The target was a pseudouridine synthase from Tissierellia.

Target sequence: MRINKFIANSGYCSRRNADLLLEQGKVFVNGKLATKGIDISENDEVLVEGKKIKLEEAKKYYLLNKPIGYSSTAKAQFQEKIVLDLIDSKERIYPVGRLDKDSFGLLLLTNDGDLAFRLTHPSHNVEKEYIVKVDKTLKESDLKKLSSGIMLEGKITRKARFEMLDFKSNIVKVFLKEGRNRQIRKMFKTLDYNVISLERIAFGKIKLGKLKVGNYRELSKEEIEYLRSL

Starting minibinder sequence: MSNLTAEEKLELLLEILEELEKTEDFKDDDDLDSIFDYANTAYGVVKNSGLNAEEYLKEVIKQIEENPEIYEAKKEEIEALK

Here is the predicted structure of the unmutated complex.
């Protein structure tokens, strides 16, 4: 592959701008100054303006229904079951954020690093949806308290919305923009409810749907475009 | 510590956050959980490609520093990673 095409196919700049950088002496191949028109391979080390570049891989985007007992950490511990074991991918993928071992449901995995890093930034406010089962019938008055805000660790909770799903009132859908499943557990605990089951069912417009526990699928183009718009 | 790569520093950072998560003060802390998610993703990205590792490390450390309770709990360890 010609060096200018390689630089362009890495997403660094256009082929025309790559030629300009080559003329300016800004491109090195295997530690040597590169000239226009040389051929390189993916095994060659290419530095442009002091930055190592690579050909773009085919981007993969998976939605997993994570089972309980699987770790979503990128660093595996000895004998720990990890979510990566559940997905058969040629590409090296990693989870977007985490779900607790004790939680199950929607987890995104990808090799799109810039997207994953942006989506996991602590200031990112994508609304997530959860199905929560508690240990006893949830009183309507308590649900109203949770919805209007409660004092939690010196702060009033105001960014959760609740919908009763079970006619017998021990299963509720929770919508959060901030906080995690731990926030959910603490909110219910303040009113003497224990969370028995916690399932993430949505990440913004990305829905878990009918995907069964332990199974995975690729995201659609529409779902990928939605994530990129966030 | 100063001879470590950014990838190795991110790995140590995950260990630090994991230790904090096990303590009574932080086991249910939402801010720590969010920062841990961010660090976990950063490590996965860096381990896969090796690109921009210093930038990812700096951004994770910045998020820790913006949370004084977490930063002060592991100040010496965090400063050693800079």
């Amino acid at each position: 592959m010609r060096i200018n095409k390689f630089i362009a196919n890495s997403g660094y700049c256009s082929r025309r701008n790559a030629d300009l950088l080559l003329e300016q002496g800004k491109v090195f191949v295997n530690g040597k100054l590169a000239t226009k028109g040389i051929d390189i391979s993916e095994n060659d080390e290419v530095l442009v303006e002091g930055k190592k570049i690579k050909l773009e891989e085919a981007k993969k985007y998976y939605l997993l229904n994570k089972p309980i007992g699987y770790s979503s950490t990128a660093k595996a511990q000895f004998q720990e079951k990890i979510v990566l074991d559940l997905i058969d991918s040629k590409e090296r993928i990693y989870p977007v954020g985490r779900l607790d071992k004790d939680s199950f449901g929607l987890l995104l995995l990808t090799n799109d690093g810039d997207l994953a890093f942006r989506l996991t930034h602590p200031s990112h406010n994508v609304e997530k949806e959860y199905i929560v089962k508690v240990d006893k019938t949830l009183k309507e008055s308590d649900l109203k308290k949770l919805s209007s805000g409660i004092m939690l660790e010196g702060k009033i909770t105001r960014k959760a919305r609740f919908e009763m799903l079970d006619f017998k009132s021990n299963i509720v859908k929770v919508f959060l923009k901030e906080g995690r499943n731990r926030q959910i557990r603490k909110m219910f605990k303040t009113l003497d409810y224990n969370v028995i089951s916690l399932e993430r069912i949505a990440f913004g417009k990305i829905k878990l749907g009918k995907l069964k526990v332990g199974n995975y699928r690729e995201l659609s183009k529409e779902e990928i475009e939605y994530l990129r718009s966030l | 510590m100063s001879n470590l790569t950014a990838e190795e520093k991110l790995e140590l950072l995950l260990e630090i956050l994991e230790e904090l998560e096990k303590t009574e003060d932080f086991k249910d802390d939402d801010d720590l959980d969010s920062i841990f998610d961010y660090a976990n993703t950063a490590y996965g990205v860096v381990k896969n490609s090796g690109l921009n590792a210093e930038e990812y490390l700096k951004e994770v450390i910045k998020q820790i520093e913006e949370n004084p309770e977490i930063y002060e709990a592991k100040k010496e360890e965090i400063e050693a990673l800079k």

All structures and binding effects here are model predictions, and experiments might show otherwise.

The first mutant was E11->W + N40->Y. In the starting binder, the initial reference, E11 formed a salt bridge with target K75, and N40 hydrogen-bonded to the backbone of target S72 and A74. The reference was predicted to remain the better binder. W11 only lay against K75, while Y40 kept the A74 bond but lost S72. Either lost polar contact may have contributed.

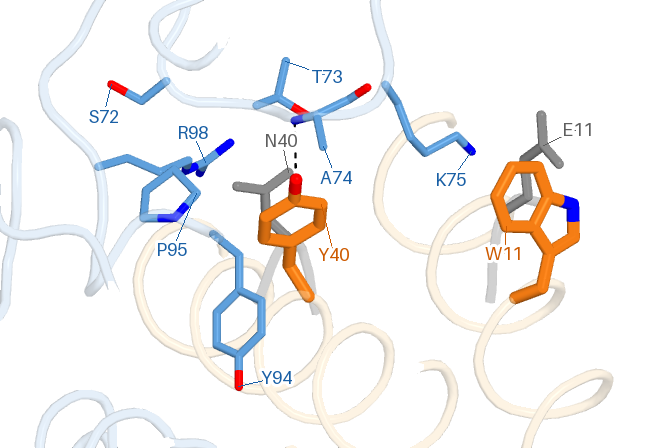
N40->Y and E11->W near target S72, A74 and K75, with old side chains gray, new ones orange and target residues blue. Dashes in these pictures mark polar contacts in a single prediction; the discussion ignores those that don't recur across predictions.

F36->M changed a helix 2 residue that rested against target R98. It was predicted to improve binding, and the mutant became the reference. M36 still met R98, and binder L14 and E18 gained contacts with target K75. The flexible methionine may have let neighboring helix 1 settle more favorably.

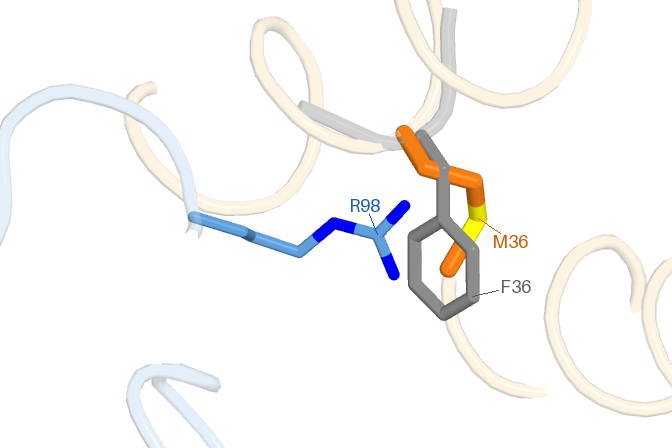
F36->M beside target R98.

In A42->G + S49->I, both on helix 2, the alanine had packed against target F117 and the serine had grazed target K54. Placed in the reference, the pair shifted predicted binding unfavorably. G42 hardly reached F117, and I49 added no contact. Glycine removes a packing methyl group and tends to destabilize helices, so it was a plausible cause.

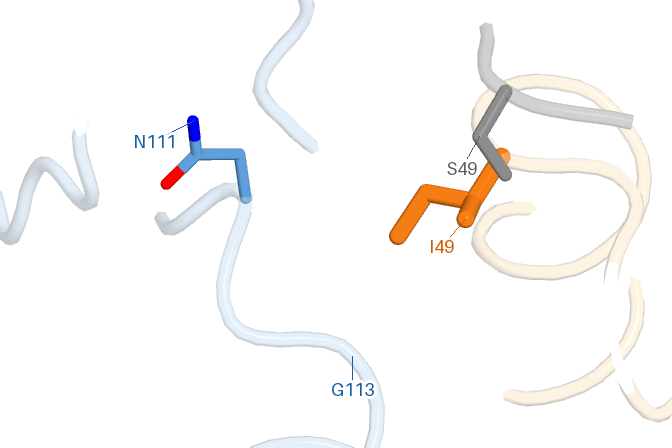
S49->I with target N111 and G113.

E18->A + Q63->F replaced a helix 1 salt bridge to target K75 and a helix 3 glutamine that hydrogen-bonded to target H121. Modelling placed this mutant far below the reference. A18 had no lasting contact, and F63 lay against target H121 and P122 without the hydrogen bond. Nonpolar packing apparently could not replace the polar interactions.

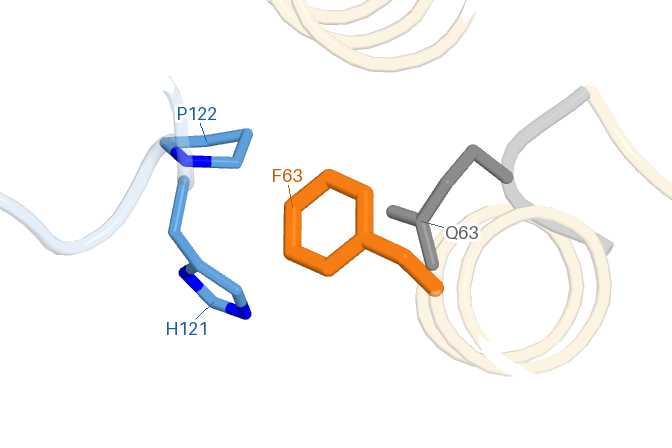
Q63->F beside target H121 and P122.

D33->Y + D37->N + N40->Y ran along one face of helix 2. D33 had paired with target R98 and R182, D37 with target R98 and R180, and N40 with the target backbone. With these substitutions, the target was expected to be held more weakly. Y33 hydrogen-bonded to target D100 and N37 to R98, but their salt bridges were gone, as were the backbone bonds from position 40. Neutral groups probably suited this arginine cluster less well than carboxylates.

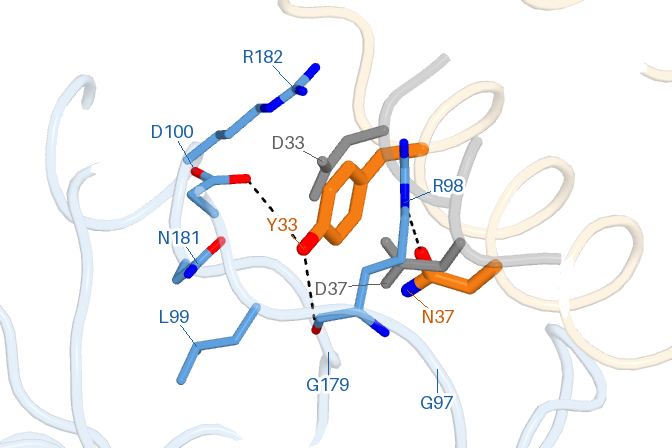
D33->Y and D37->N among target R98, D100 and R182.

In E21->T + D28->A + Q63->R, the glutamate had bridged target R98 and R182, the loop aspartate had made a backbone hydrogen bond with target K186, and the glutamine had bonded to target H121. The reference was predicted to be by far the better binder. The mutant could not be placed reliably on the target, so there were no contacts to explain the result.

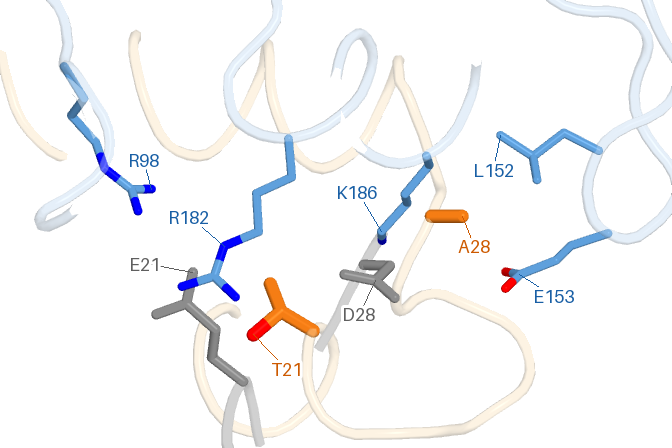
D28->A and E21->T with target R98, R182 and K186.

E18->Y + D37->T + N40->W altered residues that had engaged, respectively, target K75, target R98 and R180, and the target backbone at S72 and A74. The combination was predicted to impair binding. Y18 found target F78, T37 lay against target G97, R98 and T120, and W40 covered target T73 to K75. Trading salt bridges and hydrogen bonds for packing was the likely cost.

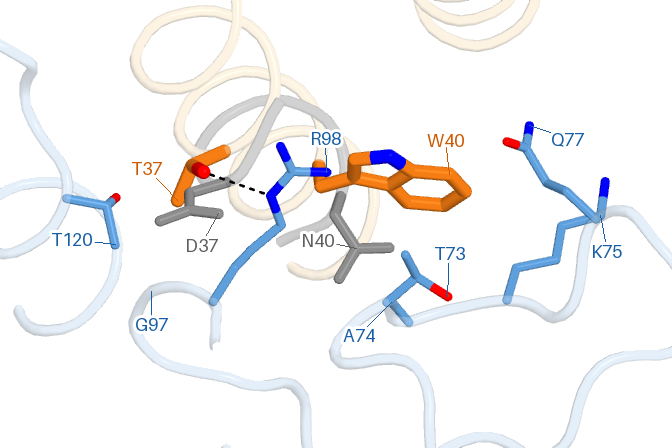
N40->W and D37->T near target T73, A74, R98 and T120.

D28->N + D33->Q + D37->Q turned acids into amides. D28 had a backbone bond with target K186, while D33 and D37 together paired with target R98, R180 and R182. Introduced into the reference, they shifted computed binding sharply for the worse. N28 kept its bond, but Q33 scarcely reached the target, and Q37 had no salt bridges, though it bonded to the backbone of target G179. This suggested that the arginine cluster needed negative charge.

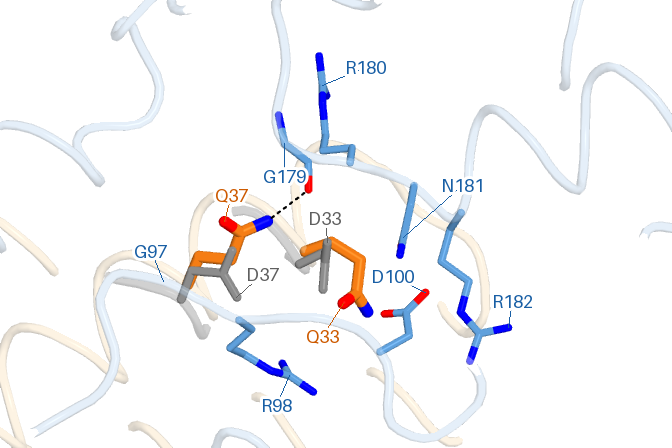
D37->Q and D33->Q among target R98, G179, R180 and R182.

In D30->A + V45->F, the aspartate had bonded to the backbone of target Q183, and the valine had sat against target Y94 and G113. Modelling put the mutant about level with the reference, which was retained. A30 lost the bond, while F45 also reached target T110, N111 and A116. A gain and a loss may have cancelled, or neither mattered much.

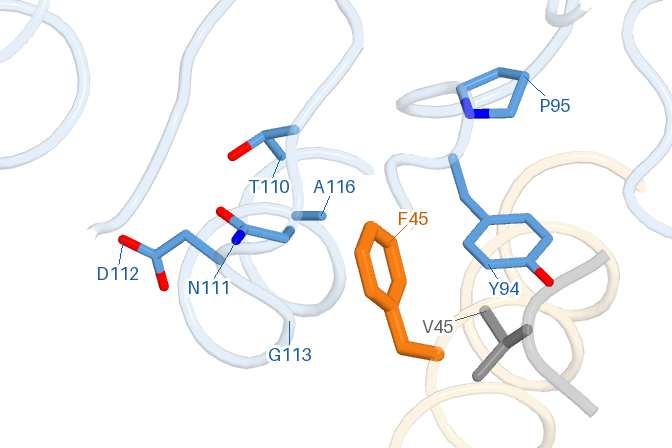
V45->F near target Y94, T110, G113 and A116.

E11->L + D37->T + Y43->F replaced a glutamate that only brushed target K75, the aspartate paired with target R98 and R180, and a tyrosine lying on target A74 and K75. Were it adopted, the target was expected to be held more weakly. L11 leaned on K75 and F43 preserved the tyrosine's contacts. T37 hydrogen-bonded to R98 but could form no salt bridge, making it the likeliest cause.

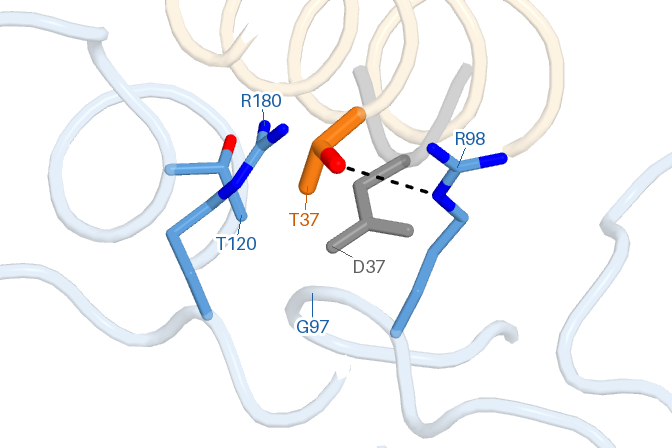
D37->T with target G97, R98, T120 and R180.

In G44->L + L51->I, the helix 2 glycine had skimmed target A74 and Y94, and the loop leucine had skimmed target K52 to K54. The reference was predicted to be outperformed, and this mutant replaced it. L44 packed against target A74, Y94 and P95, whereas I51 had no persistent contact. The added packing may have helped, but its effect could not be separated from that of the loop substitution.

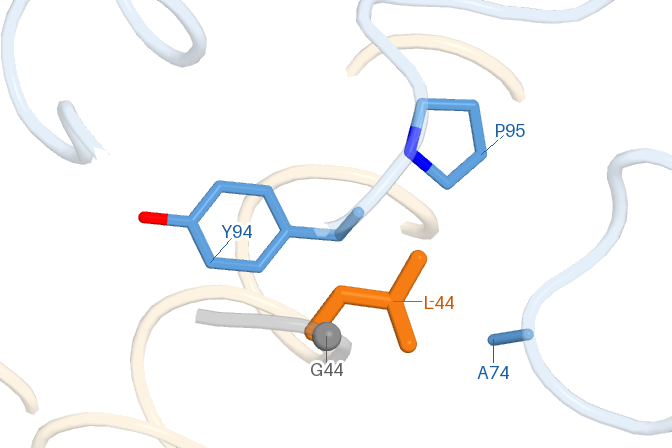
G44->L beside target A74, Y94 and P95.

E11->K + L44->G + V45->I reversed a charge that had paired with target K75, removed the leucine from target A74, Y94 and P95, and enlarged the valine on target Y94 and G113. It was predicted to improve binding and became the reference. I45 additionally reached target F117, G44 made little contact, and K11 lay against K75, which now paired with binder E18. Binder E21 also regained its salt bridge to target R98. These gains may have outweighed the losses, and leucine at position 44 appeared dispensable in this setting.

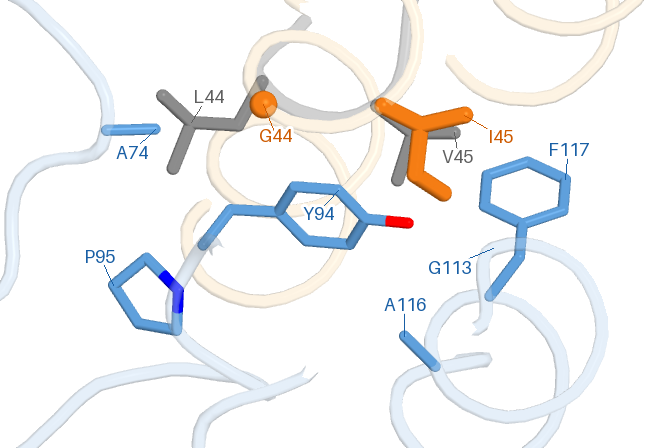
V45->I and L44->G near target A74, Y94, G113 and F117.

T41->A changed a helix 2 threonine that hydrogen-bonded to the backbone of target P95 and G97 and nestled against target A116 and T120. In the reference, this substitution shifted predicted binding very unfavorably. No dependable bound arrangement emerged. Alanine lacks both the hydroxyl and the branching of threonine, which probably anchored the middle of the helix.

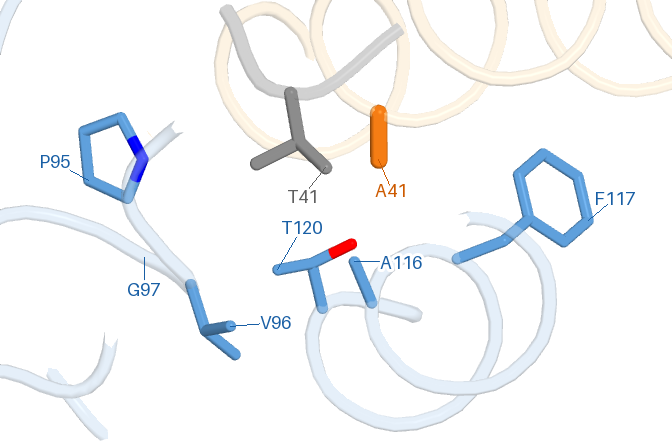
T41->A with target P95, G97, A116 and T120.

In L14->E + E21->S + D29->R, the leucine had rested on target K75, the glutamate had bridged target R98 and R182, and the loop aspartate had grazed target K155 and K186. Modelling placed the mutant below the reference. E14 and S21 lost steady contact, and R29 paired with target E153 but sat near the like-charged K186. The new salt bridge seemingly did not make up for the helix 1 contacts.

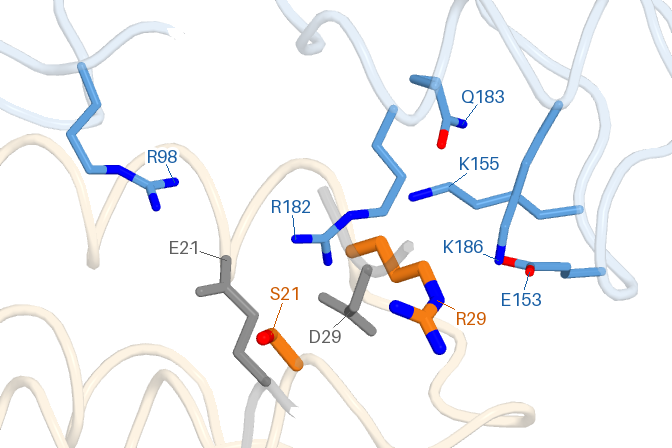
D29->R and E21->S near target R98, E153, R182 and K186.

In N40->W + V46->W + Q63->D, the asparagine had bonded to the backbone of target S72 and A74, the valine had no regular target contact, and the glutamine had bonded to target H121. With these substitutions, the target was expected to be held far more weakly. The modelled complex was too uncertain to yield contacts. Lost hydrogen bonds and crowding by the tryptophans were both possible causes.

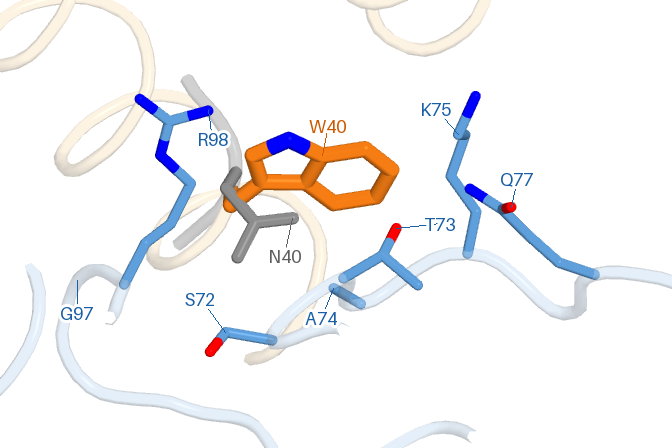
N40->W laid onto the pose of the reference, with target S72, A74, K75 and R98.

The best design overall came from the E11->K + L44->G + V45->I mutant. It differed from the start by E11->K + F36->M + V45->I + L51->I and was predicted to bind far better, with a confidently modelled interface. Of these substitutions, only F36->M was tested alone.

Final sequence: MSNLTAEEKLKLLLEILEELEKTEDFKDDDDLDSIMDYANTAYGIVKNSGINAEEYLKEVIKQIEENPEIYEAKKEEIEALK

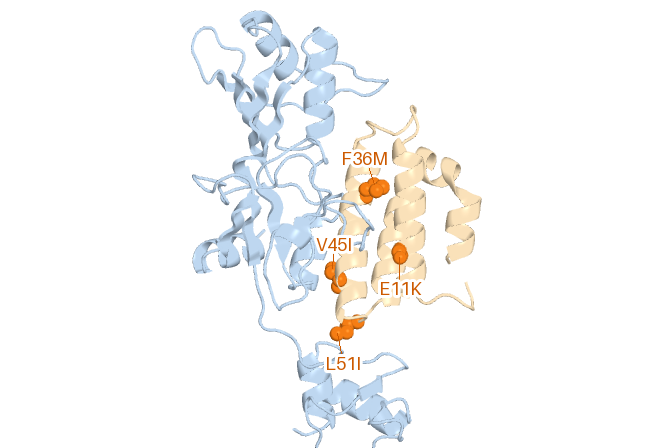
The whole final complex, with the target pale blue, the binder pale orange and side chains that differ from the start as orange spheres.

The predictions favored a binder whose helix 2 carried most of the interface. Acids at binder positions 33 and 37, supported by E21 on helix 1, complemented target R98, R180 and R182. Compact polar side chains, binder N40 and T41, bonded to the target backbone, with the most direct evidence for T41, and binder Q63 supplied an amide for target H121. Binder Y38, A42 and I45 packed around target F117, although Y38 was never varied. Methionine was preferred to phenylalanine at binder position 36, while position 11 did not need an acid, nor position 44 a large side chain.

The predictions disfavored alanine at binder position 41, along with mutants that neutralized binder E21, D33 or D37, put an aromatic ring at position 40 or glycine at 42, or replaced Q63. Apart from T41->A, these substitutions always came with others, so their individual costs remained inferences.